A nanobody against a Pseudomonas DUF1652 protein

The nanobody covered a largely helical surface of its target, a DUF1652 domain-containing protein from Pseudomonas. The site took in the N-terminal tail, the helix that follows it, and the face of a helix from later in the chain, mixing hydrophobic side chains with polar and basic ones. All structures here were computed, and every verdict on binding came from a prediction, not a measurement.

Target sequence: MAKMPLKVAVLHIRQYFQPLVVNITPLTSRTMDVTLLDPKTGESVTLQAIPCRRMISPAELFQLINLIESQAEARMPSVFSSHFVNKLHQL

Starting nanobody: QVQLVESGGGLVQPGGSLRLSCAASGFTFSQYPTNWYRQVPGQGLEWVTSILSATEIEYADSVKGRFTVSRDNPKSTVSLQMNSLKPEDTGVYYCMAFVNQPGLQFHWGQGTQVTVSS

Modelled complex:
Amino acid sequence: MAKMPLKVAVLHIRQYFQPLVVNITPLTSRTMDVTLLDPKTGESVTLQAIPCRRMISPAELFQLINLIESQAEARMPSVFSSHFVNKLHQL
Amino acid sequence: QVQLVESGGGLVQPGGSLRLSCAASGFTFSQYPTNWYRQVPGQGLEWVTSILSATEIEYADSVKGRFTVSRDNPKSTVSLQMNSLKPEDTGVYYCMAFVNQPGLQFHWGQGTQVTVSS
Repeated sequence: MAKMPLKVAVLHIRQYFQPLVVNITPLTSRTMDVTLLDPKTGESVTLQAIPCRRMISPAELFQLINLIESQAEARMPSVFSSHFVNKLHQL
Repeated sequence: QVQLVESGGGLVQPGGSLRLSCAASGFTFSQYPTNWYRQVPGQGLEWVTSILSATEIEYADSVKGRFTVSRDNPKSTVSLQMNSLKPEDTGVYYCMAFVNQPGLQFHWGQGTQVTVSS
């Protein structure tokens, strides 16, 4: 299985969630905190203890993105629906 | 439809150089990182380098200082300059993109062979 370092996975995660600003803080070799910030309003959410690995497969990256999106949407539902629709249509 | 096509592989002696290219189409290329992997005989796929922009580049430790990745957004291409090549660099080099257009999917090129041998 093709794997990438966590830092490369972070690059993909940050791009996926644009225009939200994503900050990732590794806590242990297997967990990290993920903060998503809406730059228009200043609202943010920090998802704690998200599972991660030093080397991430494509399938694991897909699972991480789905997990982060699901948890963040539950905490900030209006920000997610508004931001993603606007970003996609501005191109 | 998303397509990635690698080119530029070949046979080269140790210490030599090659320049690989990845031509992308079918998505908003500038918005997504491009990744280089290599299939090394007997070892599976190994991550080599990833690039989103001139300031967002990562390299595997095994290639730092020898390989340089760059991208040309108007031409929708990524180039991999490989210098000081070693026999351990032998393999099939693939580019890959993780694209949400439509739906989140991985896309791989067909690969280009690099052989470093006396």

Numbering is sequential along each chain, with no antibody scheme applied. In each round a script made one mutation in the nanobody, and the result was compared with the reference, the best design up to then.

The run began with Gln31→Met in CDR1, where the glutamine's backbone hydrogen-bonded to the target's Gln15. The ranking was essentially unchanged. Methionine kept the bond, as one might expect when the main chain supplies it.

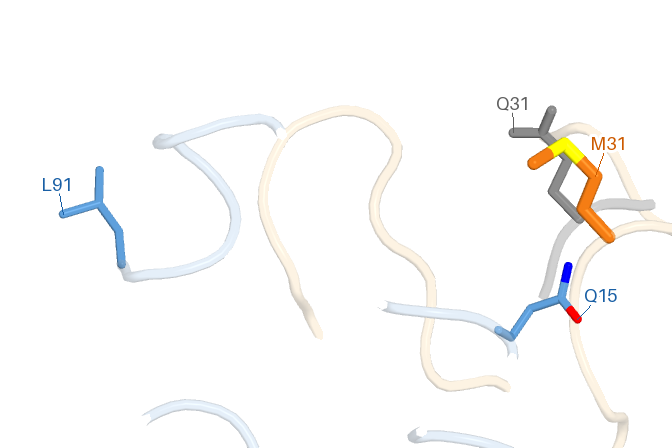
Gln31→Met near target Gln15 and Leu91, with the old side chain in gray, the new one in orange and target residues in blue. Here and below, any dashes link polar atoms that lie close in one sampled model; only those that persist from model to model count as bonds in the text.

Phe106→Ile replaced a CDR3 ring that rested on target Pro58. This design ranked level with the reference. Isoleucine still met the proline, suggesting that an aliphatic group could serve there, although some neighboring contacts shifted.

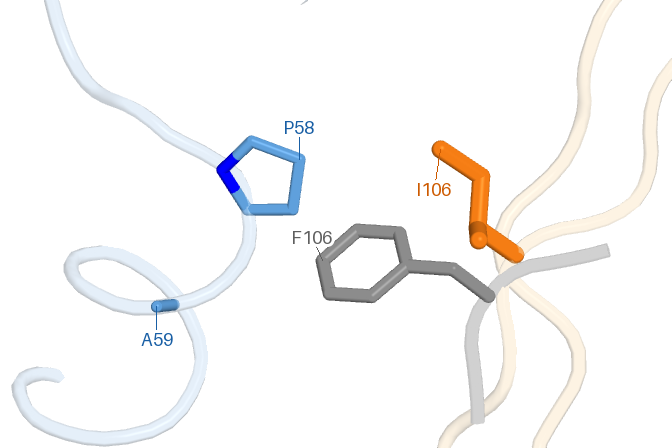
Phe106→Ile beside target Pro58 and Ala59.

Phe106→Arg changed the same Pro58-facing residue, and the design ranked far worse. The complex could not be modelled with confidence, so its contacts were uninformative. A charged group may have been poorly suited to this nonpolar spot.

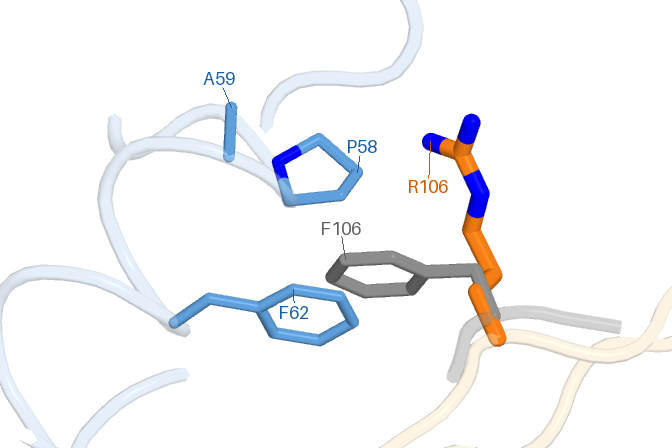
Phe106→Arg with target Pro58, Ala59 and Phe62.

Gln31→Asn shortened the residue whose backbone bonded to target Gln15. It ranked neither better nor worse. The bond survived, apparently indifferent to side-chain length.

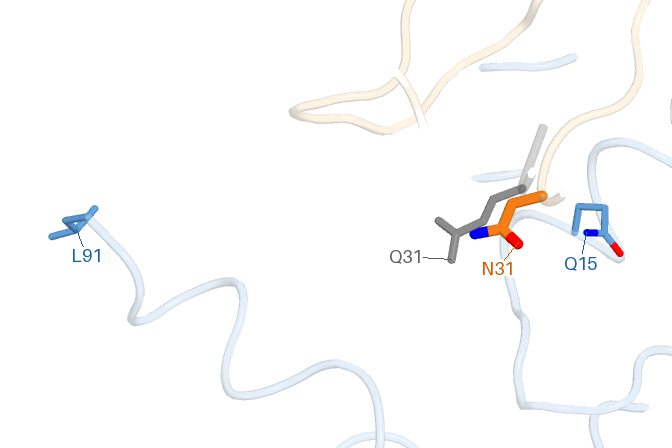
Gln31→Asn near target Gln15 and Leu91.

Gln31→Glu placed a negative charge at that Gln15 contact. The design came out about even. The backbone bond persisted, and the carboxylate found no steady partner on the target.

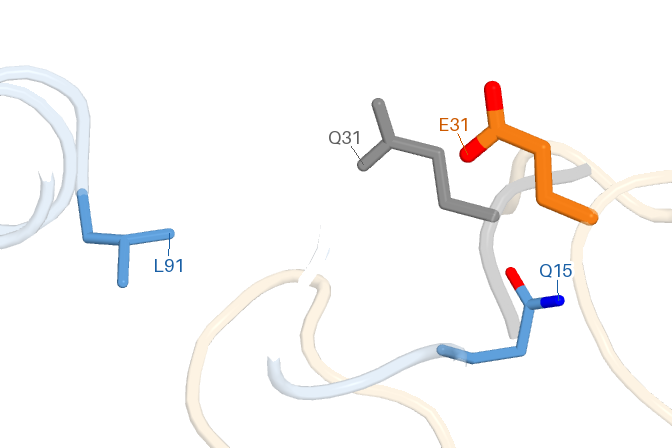
Gln31→Glu near target Gln15 and Leu91.

With Gln31→Tyr, the residue bonded to target Gln15 became aromatic. The ranking held steady. Tyrosine made only the same backbone bond, so side-chain identity seemed to matter little here, and Gln31 stayed.

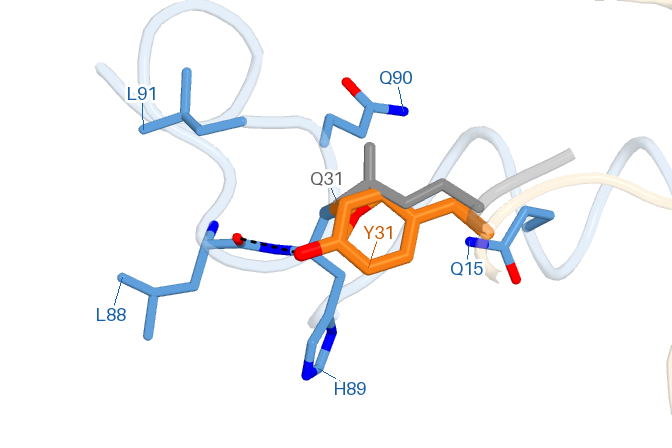
Gln31→Tyr with target Gln15 and the stretch from Leu88 to Leu91.

Leu104→Gly removed a CDR3 side chain that lay against target Tyr16, Phe62 and Ile65. The mutant ranked worse. Glycine only grazed Phe62 and Leu88 on the target. The likely cost was uncovering a hydrophobic patch, though glycine may also have loosened the loop.

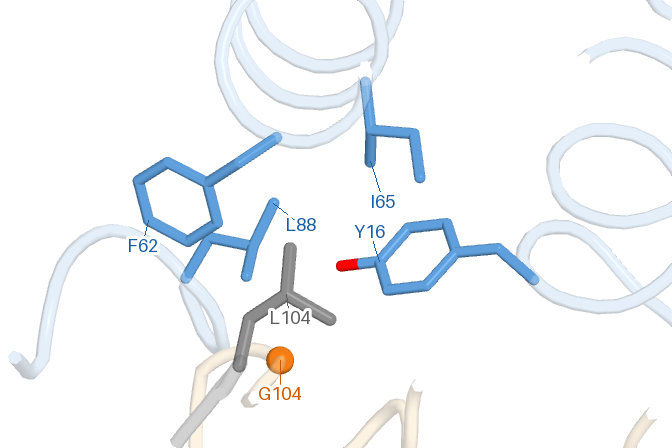
Leu104→Gly among target Tyr16, Phe62, Ile65 and Leu88.

Asn100→Val altered a CDR3 residue that leaned on target Tyr16. It ranked much like the reference. Valine kept that contact and reached target Lys87, while the nanobody's Leu104 lost touch with target Ile65. A small hydrophobic group seemed to bring no net gain.

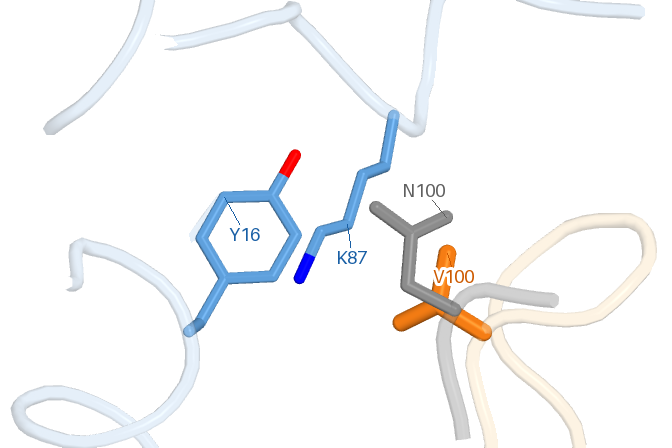
Asn100→Val beside target Tyr16 and Lys87.

Leu52→Phe enlarged a CDR2 side chain that touched target Leu11. The design ranked better and became the reference. The ring lay across target Val8, Leu11 and His12, spanning a turn of helix, and this broader coverage probably explained the gain. Packing also shifted elsewhere: the nanobody's Phe98 picked up target Met4 and Pro58, while its Asn100 left target Tyr16.

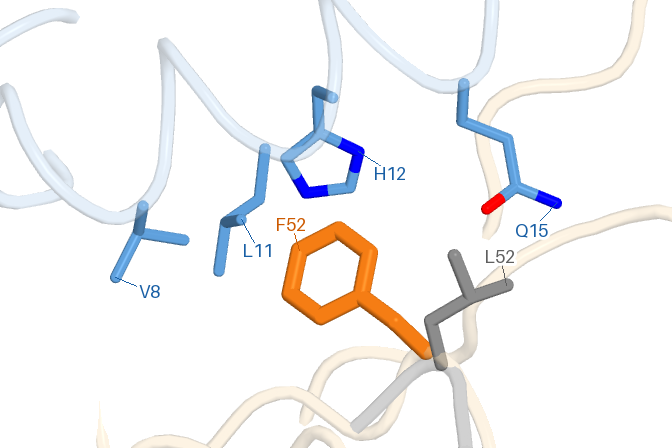
Leu52→Phe against target Val8, Leu11, His12 and Gln15.

Phe98→Glu came next, at a CDR3 residue now nestled among target Met4, His12, Pro58, Leu61 and Phe62. It ranked far worse. Glutamate touched and hydrogen-bonded to His12 but gave up the hydrophobic partners. The bond presumably could not repay both the lost packing and the cost of taking a charge out of water.

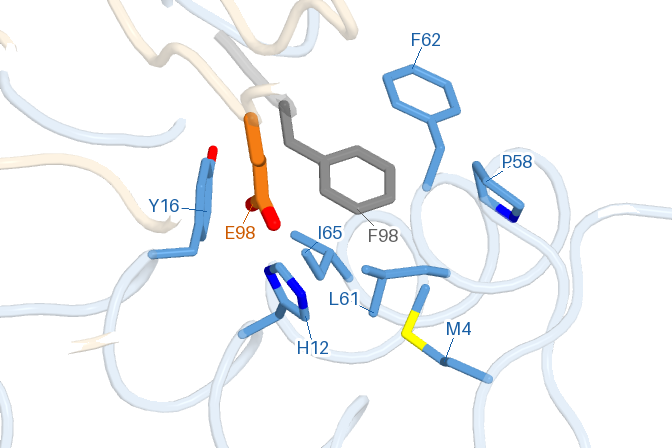
Phe98→Glu amid target Met4, His12, Pro58, Leu61 and Phe62.

Tyr32→Val trimmed a CDR1 residue that only brushed target Gln15. This one ranked better and was carried forward alongside Phe52. Valine made no lasting contact with the target, and the hydrogen bond from the nanobody's Asn35 to target His12 disappeared. The contacts did not explain the improvement.

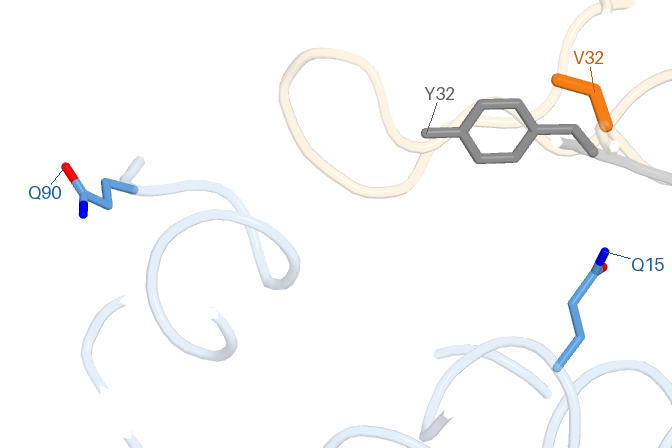
Tyr32→Val near target Gln15 and Gln90.

Phe106→Arg was then tried in this background, where the ring touched both Pro58 and Phe62 of the target. Again the design ranked far worse. Arginine retained Pro58 but lost Phe62, and the bond from the nanobody's Asn35 reappeared. Since isoleucine had managed with Pro58 alone, arginine's charge or length was a likelier cause than the missing contact.

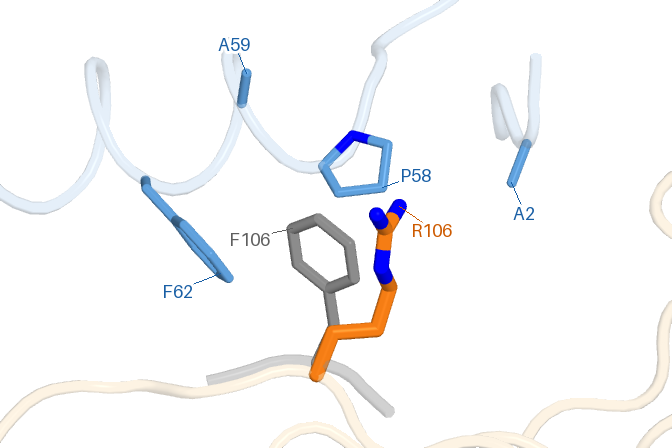
Phe106→Arg with target Ala2, Pro58, Ala59 and Phe62.

Asn100→Trp changed a residue that by now made only glancing contact with target Lys87. It ranked better, joining Phe52 and Val32 in the reference. Tryptophan hydrogen-bonded to target Gln15 and settled against Tyr16, Phe62 and Ile65. An indole offers both a broad nonpolar face and a hydrogen-bond donor, which may be why it helped where valine had not. The nanobody's Asn35 also regained its bond to target His12.

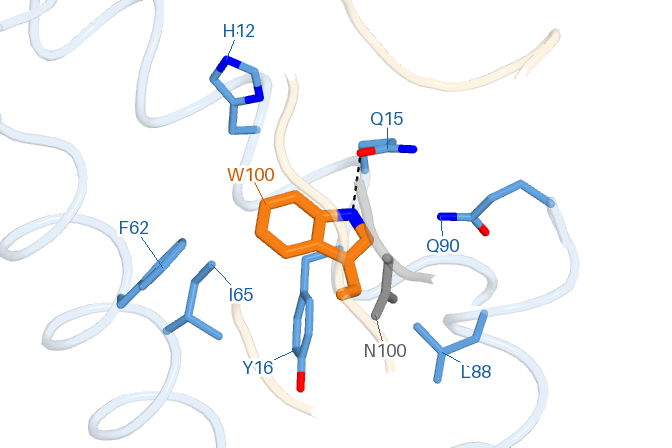
Asn100→Trp among target Gln15, Tyr16, Phe62 and Ile65.

Phe98→Ser put a small, neutral side chain in place of the ring lodged among target Met4, His12, Pro58, Leu61 and Phe62. The result ranked worse. Serine scarcely reached His12, and the nanobody shifted, gaining contacts with target Lys7 and Val8 while losing its Asn35 bond. Taken with the glutamate result, this suggested that the hydrophobic bulk itself mattered.

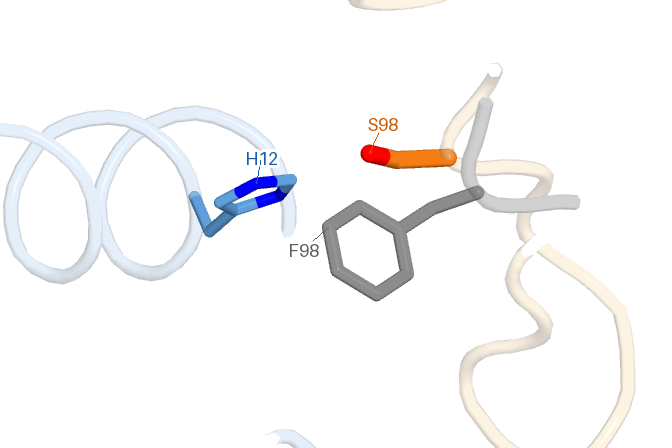
Phe98→Ser near target His12, with the old binder laid onto the new pose.

Gln101→Glu acidified a CDR3 residue lying against target Leu88 and Leu91. The ranking barely moved. Glutamate held no steady contact, implying that this association with the target's C-terminal end contributed little.

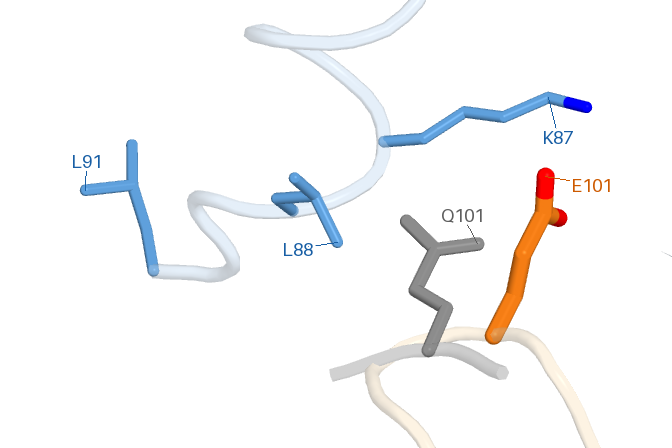
Gln101→Glu near target Lys87, Leu88 and Leu91.

Phe106→Thr shrank the side chain covering target Pro58 and Phe62. The design ranked on a par with the reference. Threonine only skimmed those residues, so close packing here appeared dispensable, which again pointed to a problem particular to arginine.

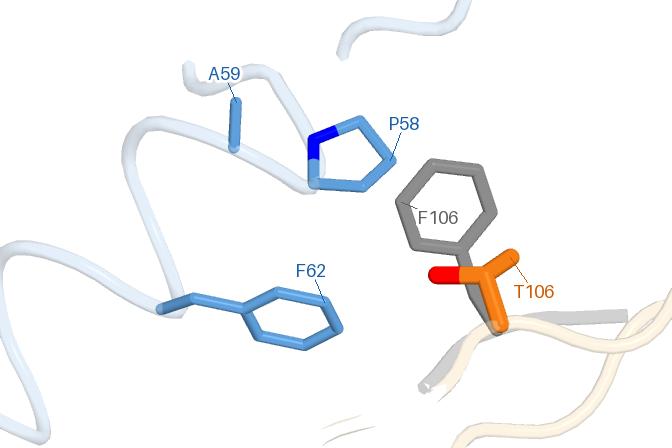
Phe106→Thr beside target Pro58, Ala59 and Phe62.

Glu56→Ile replaced a CDR2 residue that formed a salt bridge with target Arg14. There was no real change in rank. Isoleucine leaned on target Leu11 instead. Either the new packing offset the lost ion pair, or neither counted for much.

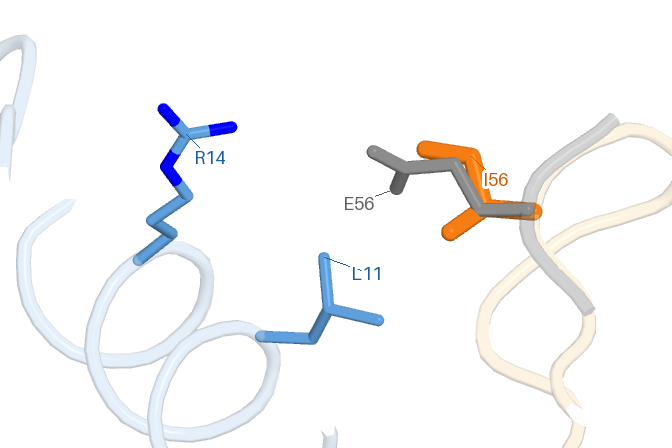
Glu56→Ile with target Leu11 and Arg14.

Phe106→Leu set an aliphatic side chain where the ring met target Pro58 and Phe62. It ranked about the same, and phenylalanine stayed. Leucine kept only Pro58, amid small gains and losses elsewhere, consistent with a position that accepted various uncharged residues.

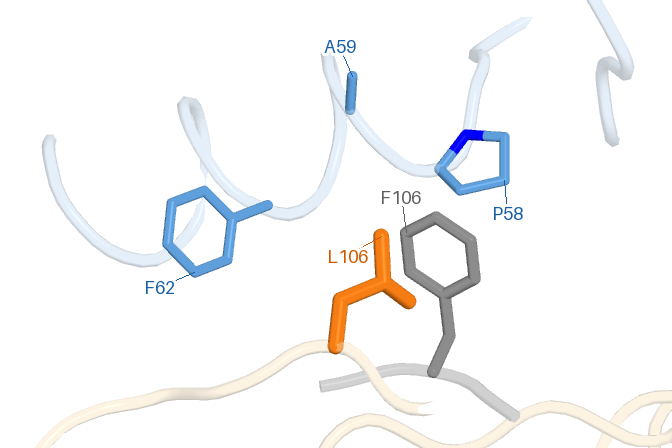
Phe106→Leu beside target Pro58, Ala59 and Phe62.

The best design overall therefore carried Tyr32→Val, Leu52→Phe and Asn100→Trp. It ranked far better than the starting nanobody, and its interface was predicted with confidence.

Final nanobody: QVQLVESGGGLVQPGGSLRLSCAASGFTFSQVPTNWYRQVPGQGLEWVTSIFSATEIEYADSVKGRFTVSRDNPKSTVSLQMNSLKPEDTGVYYCMAFVWQPGLQFHWGQGTQVTVSS

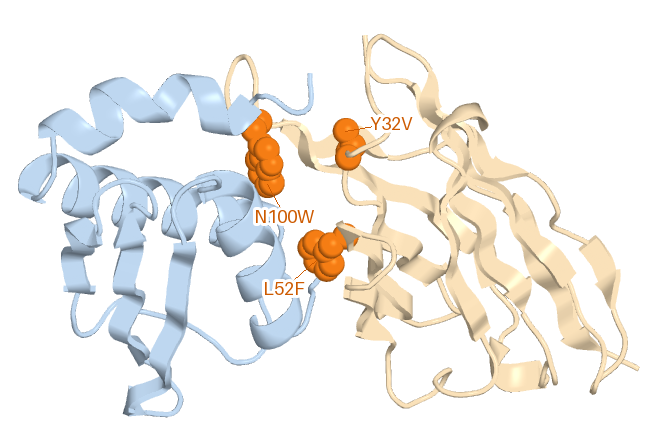
The final complex, with the target in pale blue, the nanobody in pale orange and the side chains changed from the start as orange spheres.

For this target, the predictions favored large hydrophobic side chains over the exposed helical faces. On the nanobody, that meant Phe98 among target Met4, His12, Pro58, Leu61 and Phe62, and Phe52 along target Val8, Leu11 and His12. Trp100 and Leu104 shared the target's Tyr16, Phe62 and Ile65 patch, with the tryptophan also bonding to Gln15. Valine was preferred to tyrosine at nanobody position 32, for reasons that remained unclear.

The nanobody's framework residues Tyr37, Leu45, Trp47 and Trp108 held the target's N-terminal segment, while its Glu58 paired with target Lys7 and its Asn35 with target His12. None of these was mutated, so their importance went untested. Nanobody positions 31, 56 and 101 tolerated the changes tried, and 106 accepted isoleucine, leucine or threonine. What the predictions argued against was stripping the bulk from position 98 or 104 and, most strongly, putting glutamate at 98 or arginine at 106, where a charge would face the target's nonpolar surface.